# Fitting an antibody to a strand and a charged helix

How can one binder pair with a strand's backbone, cover nonpolar side chains and accommodate charges of both signs? That is the problem posed by this site on a DUF2283 domain-containing protein from Pseudomonas aeruginosa. The binder is an antibody Fv, numbered sequentially along each chain. All structures and binding changes here are computed predictions, not observations.

Target sequence: MAVMGVVCGYHASLPRYAVRTDDGFAIVDVLVGELRIGDSVRGPLENNGMAVLINRTTGELVEVAVEAVHASQDAAESLLRRK

Starting design: VH: QVQLVQSGAEVKKPGSSVKVSCKASGGTLDDSIIGWVRQAPGQGLEWVGSVDWDYGTTNYARKFQGRVTITADKSSNIAYMELTSLRFEDTAVYYCARAGEFFLKYEGVSYSNAMDVWGQGTTVTVSS VL: QSALTQPPSASGSPGQSVTISCTGTYNDPGYLPAVSWYQQHAGKVPKLMIFEVSYRASGVPDRFSGSKSGNTASLTVSGLQAEDEADYYCSSHKPGSGYQVFGGGTKLTVL

The two are predicted to dock like this:
Amino acid sequence: MAVMGVVCGYHASLPRYAVRTDDGFAIVDVLVGELRIGDSVRGPLENNGMAVLINRTTGELVEVAVEAVHASQDAAESLLRRK
Amino acid sequence: QVQLVQSGAEVKKPGSSVKVSCKASGGTLDDSIIGWVRQAPGQGLEWVGSVDWDYGTTNYARKFQGRVTITADKSSNIAYMELTSLRFEDTAVYYCARAGEFFLKYEGVSYSNAMDVWGQGTTVTVSS
Amino acid sequence: QSALTQPPSASGSPGQSVTISCTGTYNDPGYLPAVSWYQQHAGKVPKLMIFEVSYRASGVPDRFSGSKSGNTASLTVSGLQAEDEADYYCSSHKPGSGYQVFGGGTKLTVL
């Protein structure tokens, strides 16, 4: 299932990002590629696990591990801290 | 709000080492990056390195690699910066500073990933 | 290797606006992430003014604003006041790396 989202957060020292979707936040760890604040992405952000996103802003593929989906803001903040 | 209190001024000889402490009070350093920034007399700010308080991950500026060690002691709520093989040009004020470990933009900003709390500075003088 | 370039000085009269630039020289042109601005009065510790390009830190008056275009960030101080006389530093860090750099600083003089 592919969803659209916008990159809206990051961790200072880990390759972890928050993506805002219509159904809350997805938290992803980037394995290959880049995400930047404001990038539009499309991909399987409905389930945890390994995924490939399309970075629609750059046109590049980004390999991620989806750590959480449908997170509230409080949950996203906690997961960005890895707690 | 957390405050950072640093150890007192040091006078050191060339070739020696210095270890500066940075203690948090009024709060904890959980979820923080502790950065170290120095400023030589009449000069600008220079990033030395940092430690991720939660994970212990360090990053050092290239010019200090091999001479600096930054650590976090969670039990005492103190961060340390140790600089070895001191030279005259290491004479500076050394600041510790806390940054939030993440940034999130959603209907406002939840946290800053910039250095929003600074210690008072520790003057290190390298003199023979 | 990279550095952030700032003009060494800037000046303005009370009530005017002054803009201080910060240009990245990273090997990734057009990329200047997580820009912050710090104010330092003589003999004092630095104070965070702006983070993530344009967000004001708590207690910073709205006459301080930040922006970015390409590889250049700007700090604008409008309605210049005597107490704005200070050194101003930009900084940048790449998310996920923990690595930071500072600009060389700009001495702002209020005439």
């Amino acid at each position: 299932m592919a969803v659209m989202g916008v990159v809206c957060g990051y961790h200072a020292s880990l390759p972890r990002y928050a993506v805002r979707t219509d159904d809350g936040f997805a938290i992803v760890d980037v394995l290959v590629g880049e995400l930047r604040i404001g990038d539009s992405v499309r991909g399987p952000l409905e389930n945890n696990g390994m995924a490939v996103l399309i970075n629609r802003t750059t046109g590049e593929l980004v390999e991620v591990a989806v750590e959480a989906v449908h997170a509230s803001q409080d949950a996203a903040e906690s997961l960005l801290r890895r707690k | 709000q957390v405050q950072l209190v640093q150890s007192g001024a040091e006078v050191k000889k060339p070739g020696s080492s210095v270890k500066v402490s940075c203690k948090a009070s009024g709060g904890t350093l959980d979820d923080s990056i502790i950065g170290w920034v120095r400023q030589a007399p009449g000069q600008g700010l220079e990033w030395v390195g940092s430690v991720d308080w939660d994970y212990g991950t360090t990053n050092y500026a290239r010019k200090f690699q091999g001479r600096v060690t930054i650590t976090a002691d969670k039990s005492s709520n103190i961060a340390y910066m140790e600089l070895t093989s001191l030279r005259f040009e290491d004479t500076a004020v050394y600041y510790c500073a806390r940054a939030g470990e993440f940034f999130l933009k959603y209907e406002g900003v939840s946290y800053s990933n910039a250095m929003d709390v600074w210690g008072q500075g520790t003057t290190v003088t390298v003199s023979s | 290797q990279s550095a952030l370039t700032q003009p060494p000085s800037a000046s303005g009269s009370p009530g005017q606006s002054v803009t201080i630039s910060c240009t990245g020289t990273y090997n990734d042109p057009g990329y200047l992430p997580a820009v912050s601005w710090y104010q330092q009065h003589a003999g004092k510790v630095p104070k965070l003014m702006i983070f993530e390009v344009s967000y004001r830190a708590s207690g910073v008056p709205d006459r301080f604003s930040g922006s970015k275009s390409g590889n250049t960030a700007s700090l604008t101080v409008s309605g210049l006041q005597a107490e704005d006389e200070a050194d101003y530093y930009c900084s940048s860090h790449k998310p996920g790396s923990g690595y930071q750099v500072f600009g060389g600083g700009t001495k702002l003089t209020v005439l």

At the start, heavy-chain CDR3 runs along the target strand from C8 to Y10 and rests against the helix bearing E77, L80 and R81. Light-chain CDR3 meets the target loop at A12. Each trial is compared with the parent sequence, meaning the best design so far, which stays unchanged unless a variant beats it.

## Helix contacts and surrounding loops

Does the binder bind better with heavy-chain Y55K + F102G? No, it is predicted to bind worse. Y55 hydrogen-bonds to the backbone of target R81 and touches R82, while F102 covers target E77, L80 and R81. The variant has no reliable pose. Losing two rings and putting lysine near arginines could both hurt, but the effects cannot be separated.

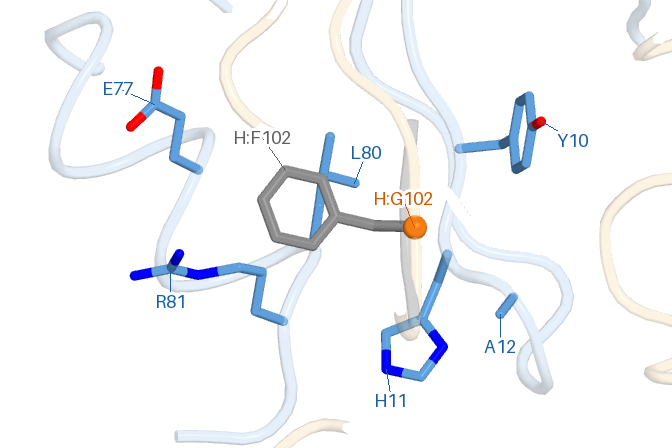
Heavy-chain F102G near target E77, L80 and R81, with the old side chain gray, the new one orange and target residues blue. In every panel, a dashed line is a polar contact in that particular model; the text goes by what most predictions agree on, which may be fewer bonds.

What does light-chain P33D do to binding? The model says it impairs binding. P33 makes no lasting target contact, and the aspartate variant cannot be placed with confidence. Proline restricts the backbone, so its role may be to shape CDR1.

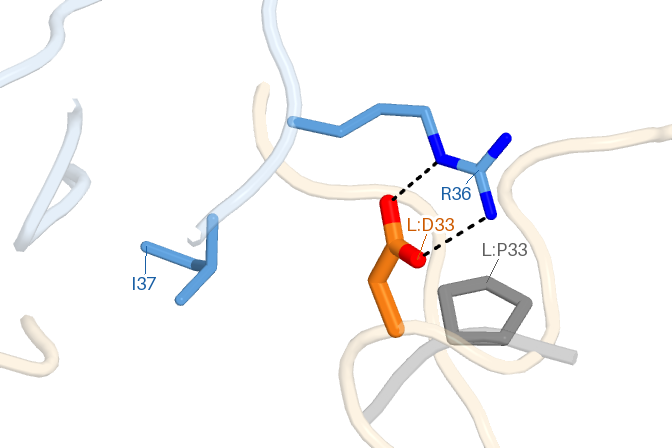
Light-chain P33D near target R36 and I37.

What is the expected effect of heavy-chain D30N + N113D with light-chain P95L? Binding is expected to diminish greatly. D30 has no regular contact, but N113 and P95 both lie against target Y10. No dependable pose emerges. A new charge beside that ring or a looser light-chain loop could be responsible.

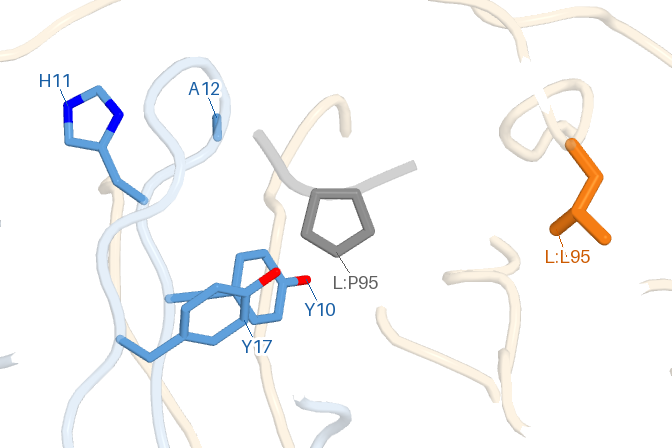
Light-chain P95L, overlaid on the parent's pose, near target Y10, H11, A12 and Y17.

Is binding better with heavy-chain D30F + F102R? No, predicted binding is far worse, and the pose is uncertain. The noncontacting D30 becomes bulky, while the ring covering target L80 and R81 becomes a positive charge that may suit neither. Both variants lacking F102 fare poorly, though each carries a second replacement.

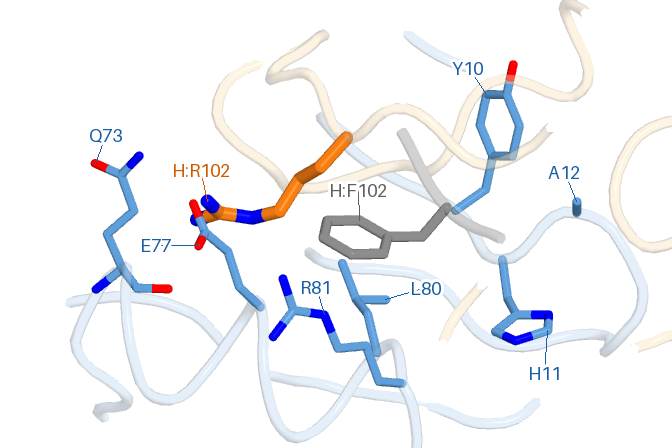
Heavy-chain F102R, overlaid on the parent's pose, near target E77, L80 and R81.

## Heavy-chain CDR3 and light-chain CDR1

How does heavy-chain S110I + N113T affect binding? It enhances predicted binding, and both replacements enter the parent sequence. Position 110 makes no steady contact before or after. T113 keeps asparagine's packing against target Y10 and adds a hydrogen bond to it. Heavy-chain Y111 gains a hydrogen bond to target E77, although light-chain G96 and S97 lose backbone bonds to the target loop. Threonine's hydroxyl is a plausible contributor, but neither replacement is tested alone.

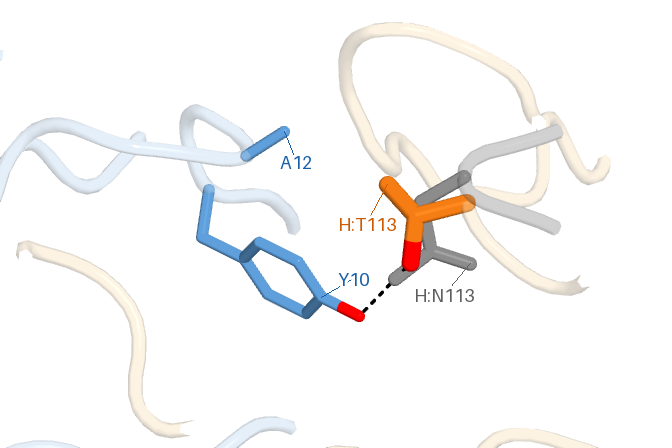
Heavy-chain N113T near target Y10 and A12.

What should we expect from light-chain Y26E? Binding is expected to fall sharply, with no trustworthy pose. Y26 has no steady target contact, so lost contacts do not explain this. The ring may support its own loop, or glutamate may be unwelcome near target E34.

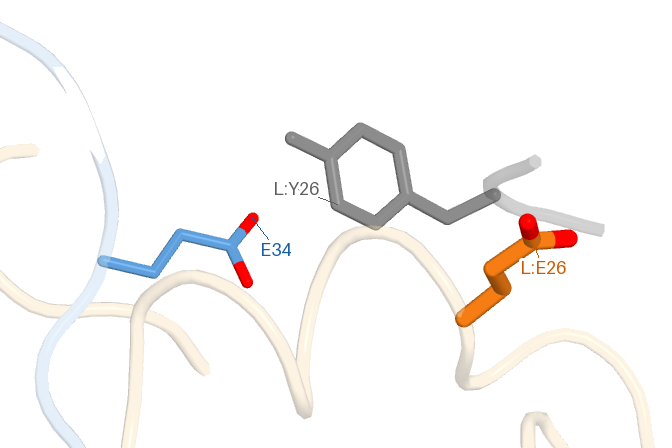
Light-chain Y26E, overlaid on the parent's pose, near target E34.

Does heavy-chain K105S improve binding? No, the prediction is far worse. K105 forms a backbone hydrogen bond with target C8. Serine could in principle do the same, yet the model finds no convincing pose. The lysine side chain may matter through its charge or the loop shape it favors.

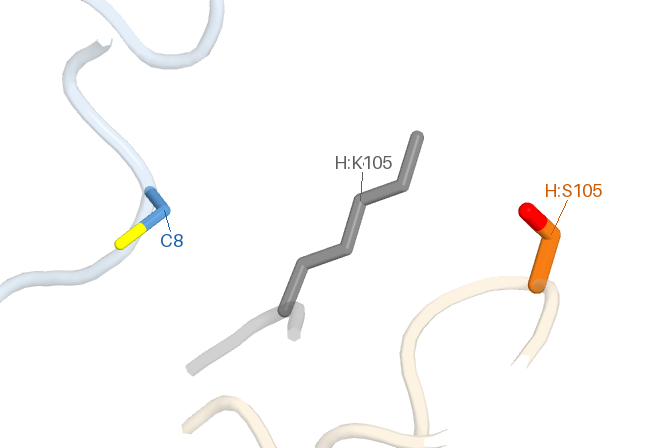
Heavy-chain K105S, overlaid on the parent's pose, near target C8.

What does light-chain G30Y do to binding? It severely impairs modelled binding. G30 only grazes target R36, and the tyrosine variant has no settled pose. A large ring may not fit, or the loop may need a backbone conformation that glycine adopts more easily.

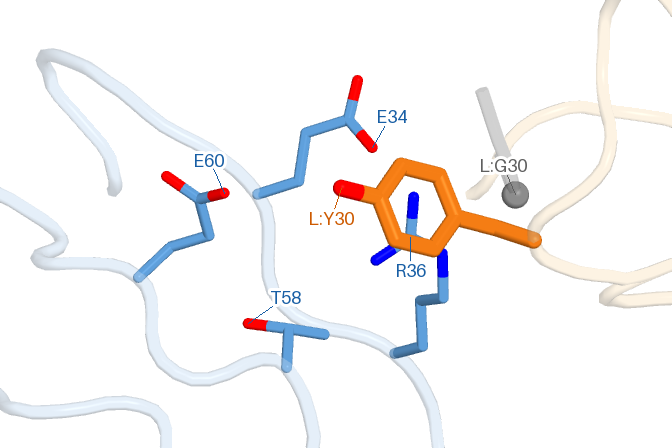
Light-chain G30Y near target E34, R36, T58 and E60.

## The strand and the rim of the site

What is the expected effect of heavy-chain A99G + E101A + F103Y? Binding is expected to improve, and all three are carried forward. Position 99 remains out of contact. A101 gives up glutamate's packing against target R81 but keeps the backbone bond to A12. Y103 retains phenylalanine's contacts with target Y10 and I37 and also reaches C8 and G9. Elsewhere, heavy-chain I33 meets target A12 and heavy-chain D52 bonds to target S13, while heavy-chain F102 leaves target E77. Broader coverage of the strand may help, but the credit belongs to the set.

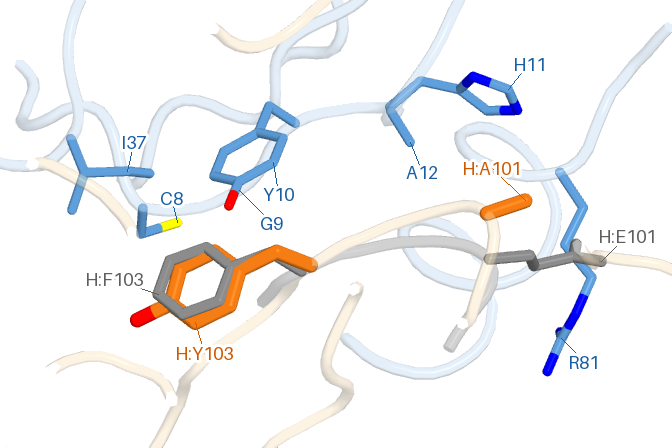
Heavy-chain F103Y + E101A near target C8, G9, Y10, A12, I37 and R81.

Does the binder do better with heavy-chain Y55E and light-chain P29N + G30D? No, predicted binding is far worse, with no reliable pose. Heavy-chain Y55 now touches target L14, R82 and K83 and bonds to the backbone from R81 to K83. Glutamate might complement those charges but cannot supply a ring's surface. P29 and G30 make little or no contact, though replacing them may reshape light-chain CDR1.

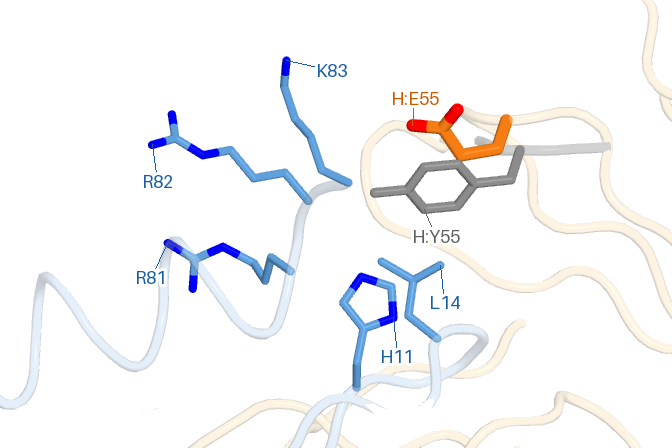
Heavy-chain Y55E near target L14, R81, R82 and K83.

How does heavy-chain G100S with light-chain P33D affect binding? The pair impairs predicted binding. Serine brushes target A12 just as glycine does, and D33 gains a salt bridge to target R36. However, light-chain K68 comes close to that same arginine, and contacts with target A12, S13 and Y17 are lost. A new salt bridge evidently need not improve the whole interface.

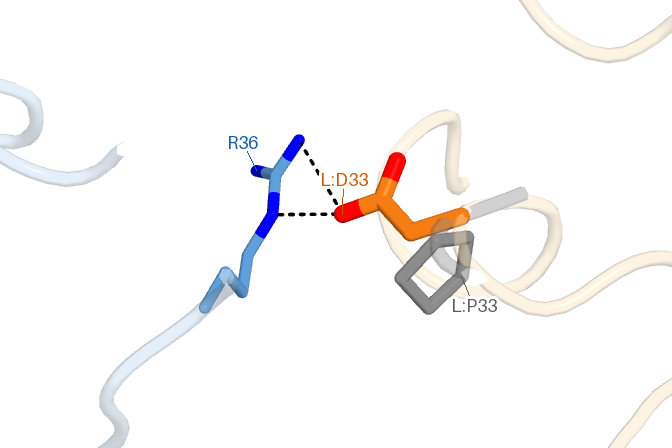
Light-chain P33D near target R36.

What is expected of light-chain Y55E? It is expected to enhance binding and joins the parent sequence. Neither tyrosine nor glutamate makes steady target contact at this CDR2 position, and no contacts change elsewhere. The contacts leave this gain unexplained.

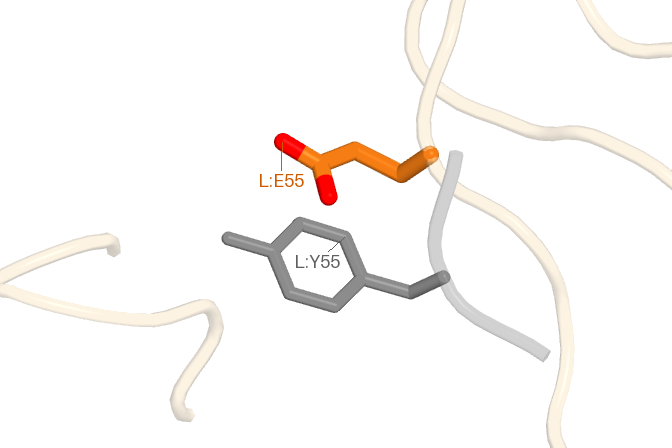
Light-chain Y55E, with no target residue close enough to be drawn.

## The two CDR3 loops

Is binding better with heavy-chain T113G? No, it is predicted to be far worse. Threonine hydrogen-bonds to target Y10 and packs against Y10 and A12, and glycine keeps none of this. Heavy-chain Y111 also loses its hold on target E77. This single replacement suggests that threonine both engages the target and steadies neighboring parts of the loop.

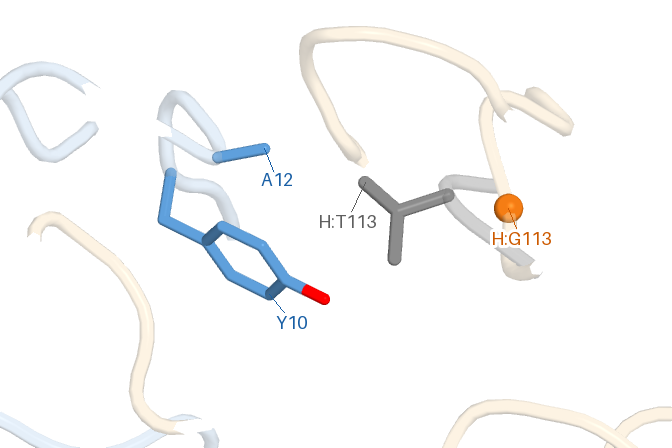
Heavy-chain T113G near target Y10 and A12.

What does heavy-chain L104E do to binding? It greatly impairs predicted binding, leaving the pose unresolved. Leucine sits against target C8, E77 and L80, between strand and helix. Glutamate would probably bury a charge against nonpolar groups while facing the like charge of E77.

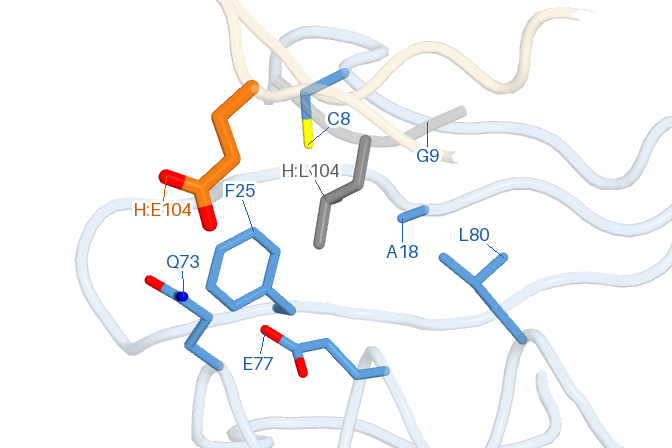
Heavy-chain L104E, overlaid on the parent's pose, near target C8, F25, E77 and L80.

What is the expected effect of heavy-chain G100S alone? It is expected to enhance binding and is retained. Glycine's faint contact with target A12 disappears, as does the heavy-chain D52 bond to target S13. Meanwhile heavy-chain I110 reaches target Q73, and light-chain S97 regains its backbone bond to A12. Serine may act indirectly by adjusting the loop. This points to light-chain P33D as the liability in the earlier pairing, although the parent sequence has since changed at one position.

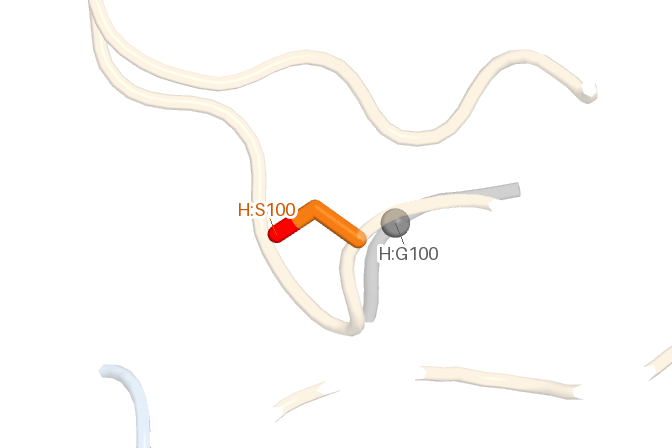
Heavy-chain G100S, with no target residue close enough to be drawn.

Does light-chain K94N improve binding? No, the model predicts far worse binding and gives no dependable pose. K94 only skims target A12 and E34. Asparagine may forfeit an attraction to E34 or disturb CDR3, but such light contacts do not establish a cause.

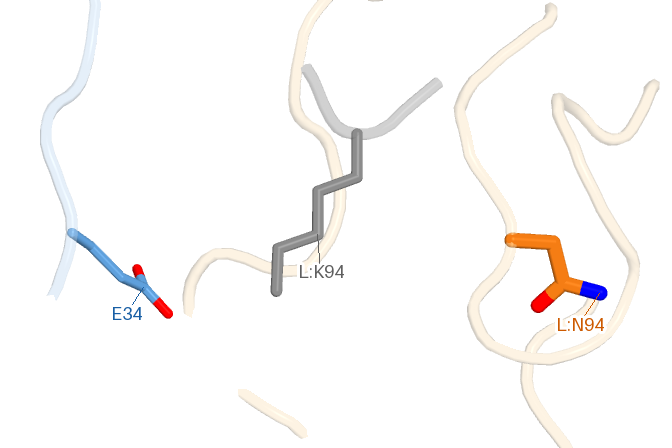
Light-chain K94N, overlaid on the parent's pose, near target E34.

## What the target wants

The best design carries heavy-chain A99G + G100S + E101A + F103Y + S110I + N113T and light-chain Y55E. Its predicted binding is far better than the starting design's, and its interface is modelled with confidence.

Final design: VH: QVQLVQSGAEVKKPGSSVKVSCKASGGTLDDSIIGWVRQAPGQGLEWVGSVDWDYGTTNYARKFQGRVTITADKSSNIAYMELTSLRFEDTAVYYCARGSAFYLKYEGVIYSTAMDVWGQGTTVTVSS VL: QSALTQPPSASGSPGQSVTISCTGTYNDPGYLPAVSWYQQHAGKVPKLMIFEVSERASGVPDRFSGSKSGNTASLTVSGLQAEDEADYYCSSHKPGSGYQVFGGGTKLTVL

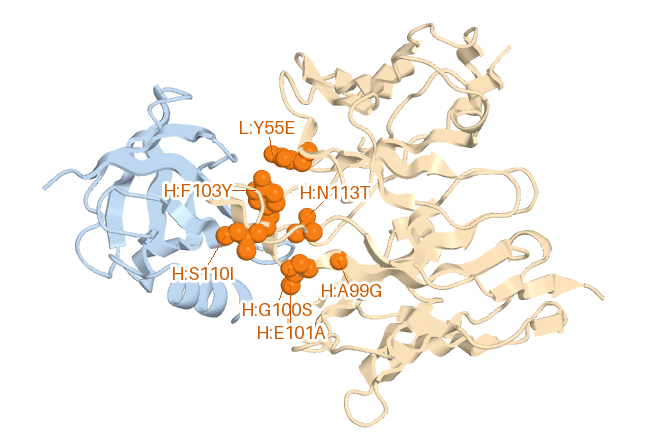
The final complex, with the target pale blue, the binder pale orange and side chains that differ from the start as orange spheres.

The predictions favor backbone pairing from heavy-chain positions 101, 103 and 105 to target A12, Y10 and C8, with light-chain 96 to 98 also holding A12. Around target Y10 they favor an aromatic ring at heavy-chain 103 and a small hydrogen-bonding side chain at heavy-chain 113, alongside light-chain E52, H93 and P95.

Toward the helix, the favored design keeps nonpolar heavy-chain F102 and L104 against target L80. Heavy-chain Y111 hydrogen-bonds to target E77 and R81, and heavy-chain D31 forms a salt bridge with R81. Heavy-chain Y106 covers target R20 and F25, though Y106, Y111 and D31 are never varied.

The predictions argue against a negative charge at heavy-chain 104, removing the side chain at 113 or swapping lysine for serine at 105. Losing the heavy-chain rings at 55 or 102 also looks risky, although this is tested only in combinations. Light-chain Y26, G30, P33 and K94 are best kept despite their sparse contacts, while small indirect changes, such as serine at heavy-chain 100 and glutamate at light-chain 55, can improve predicted binding.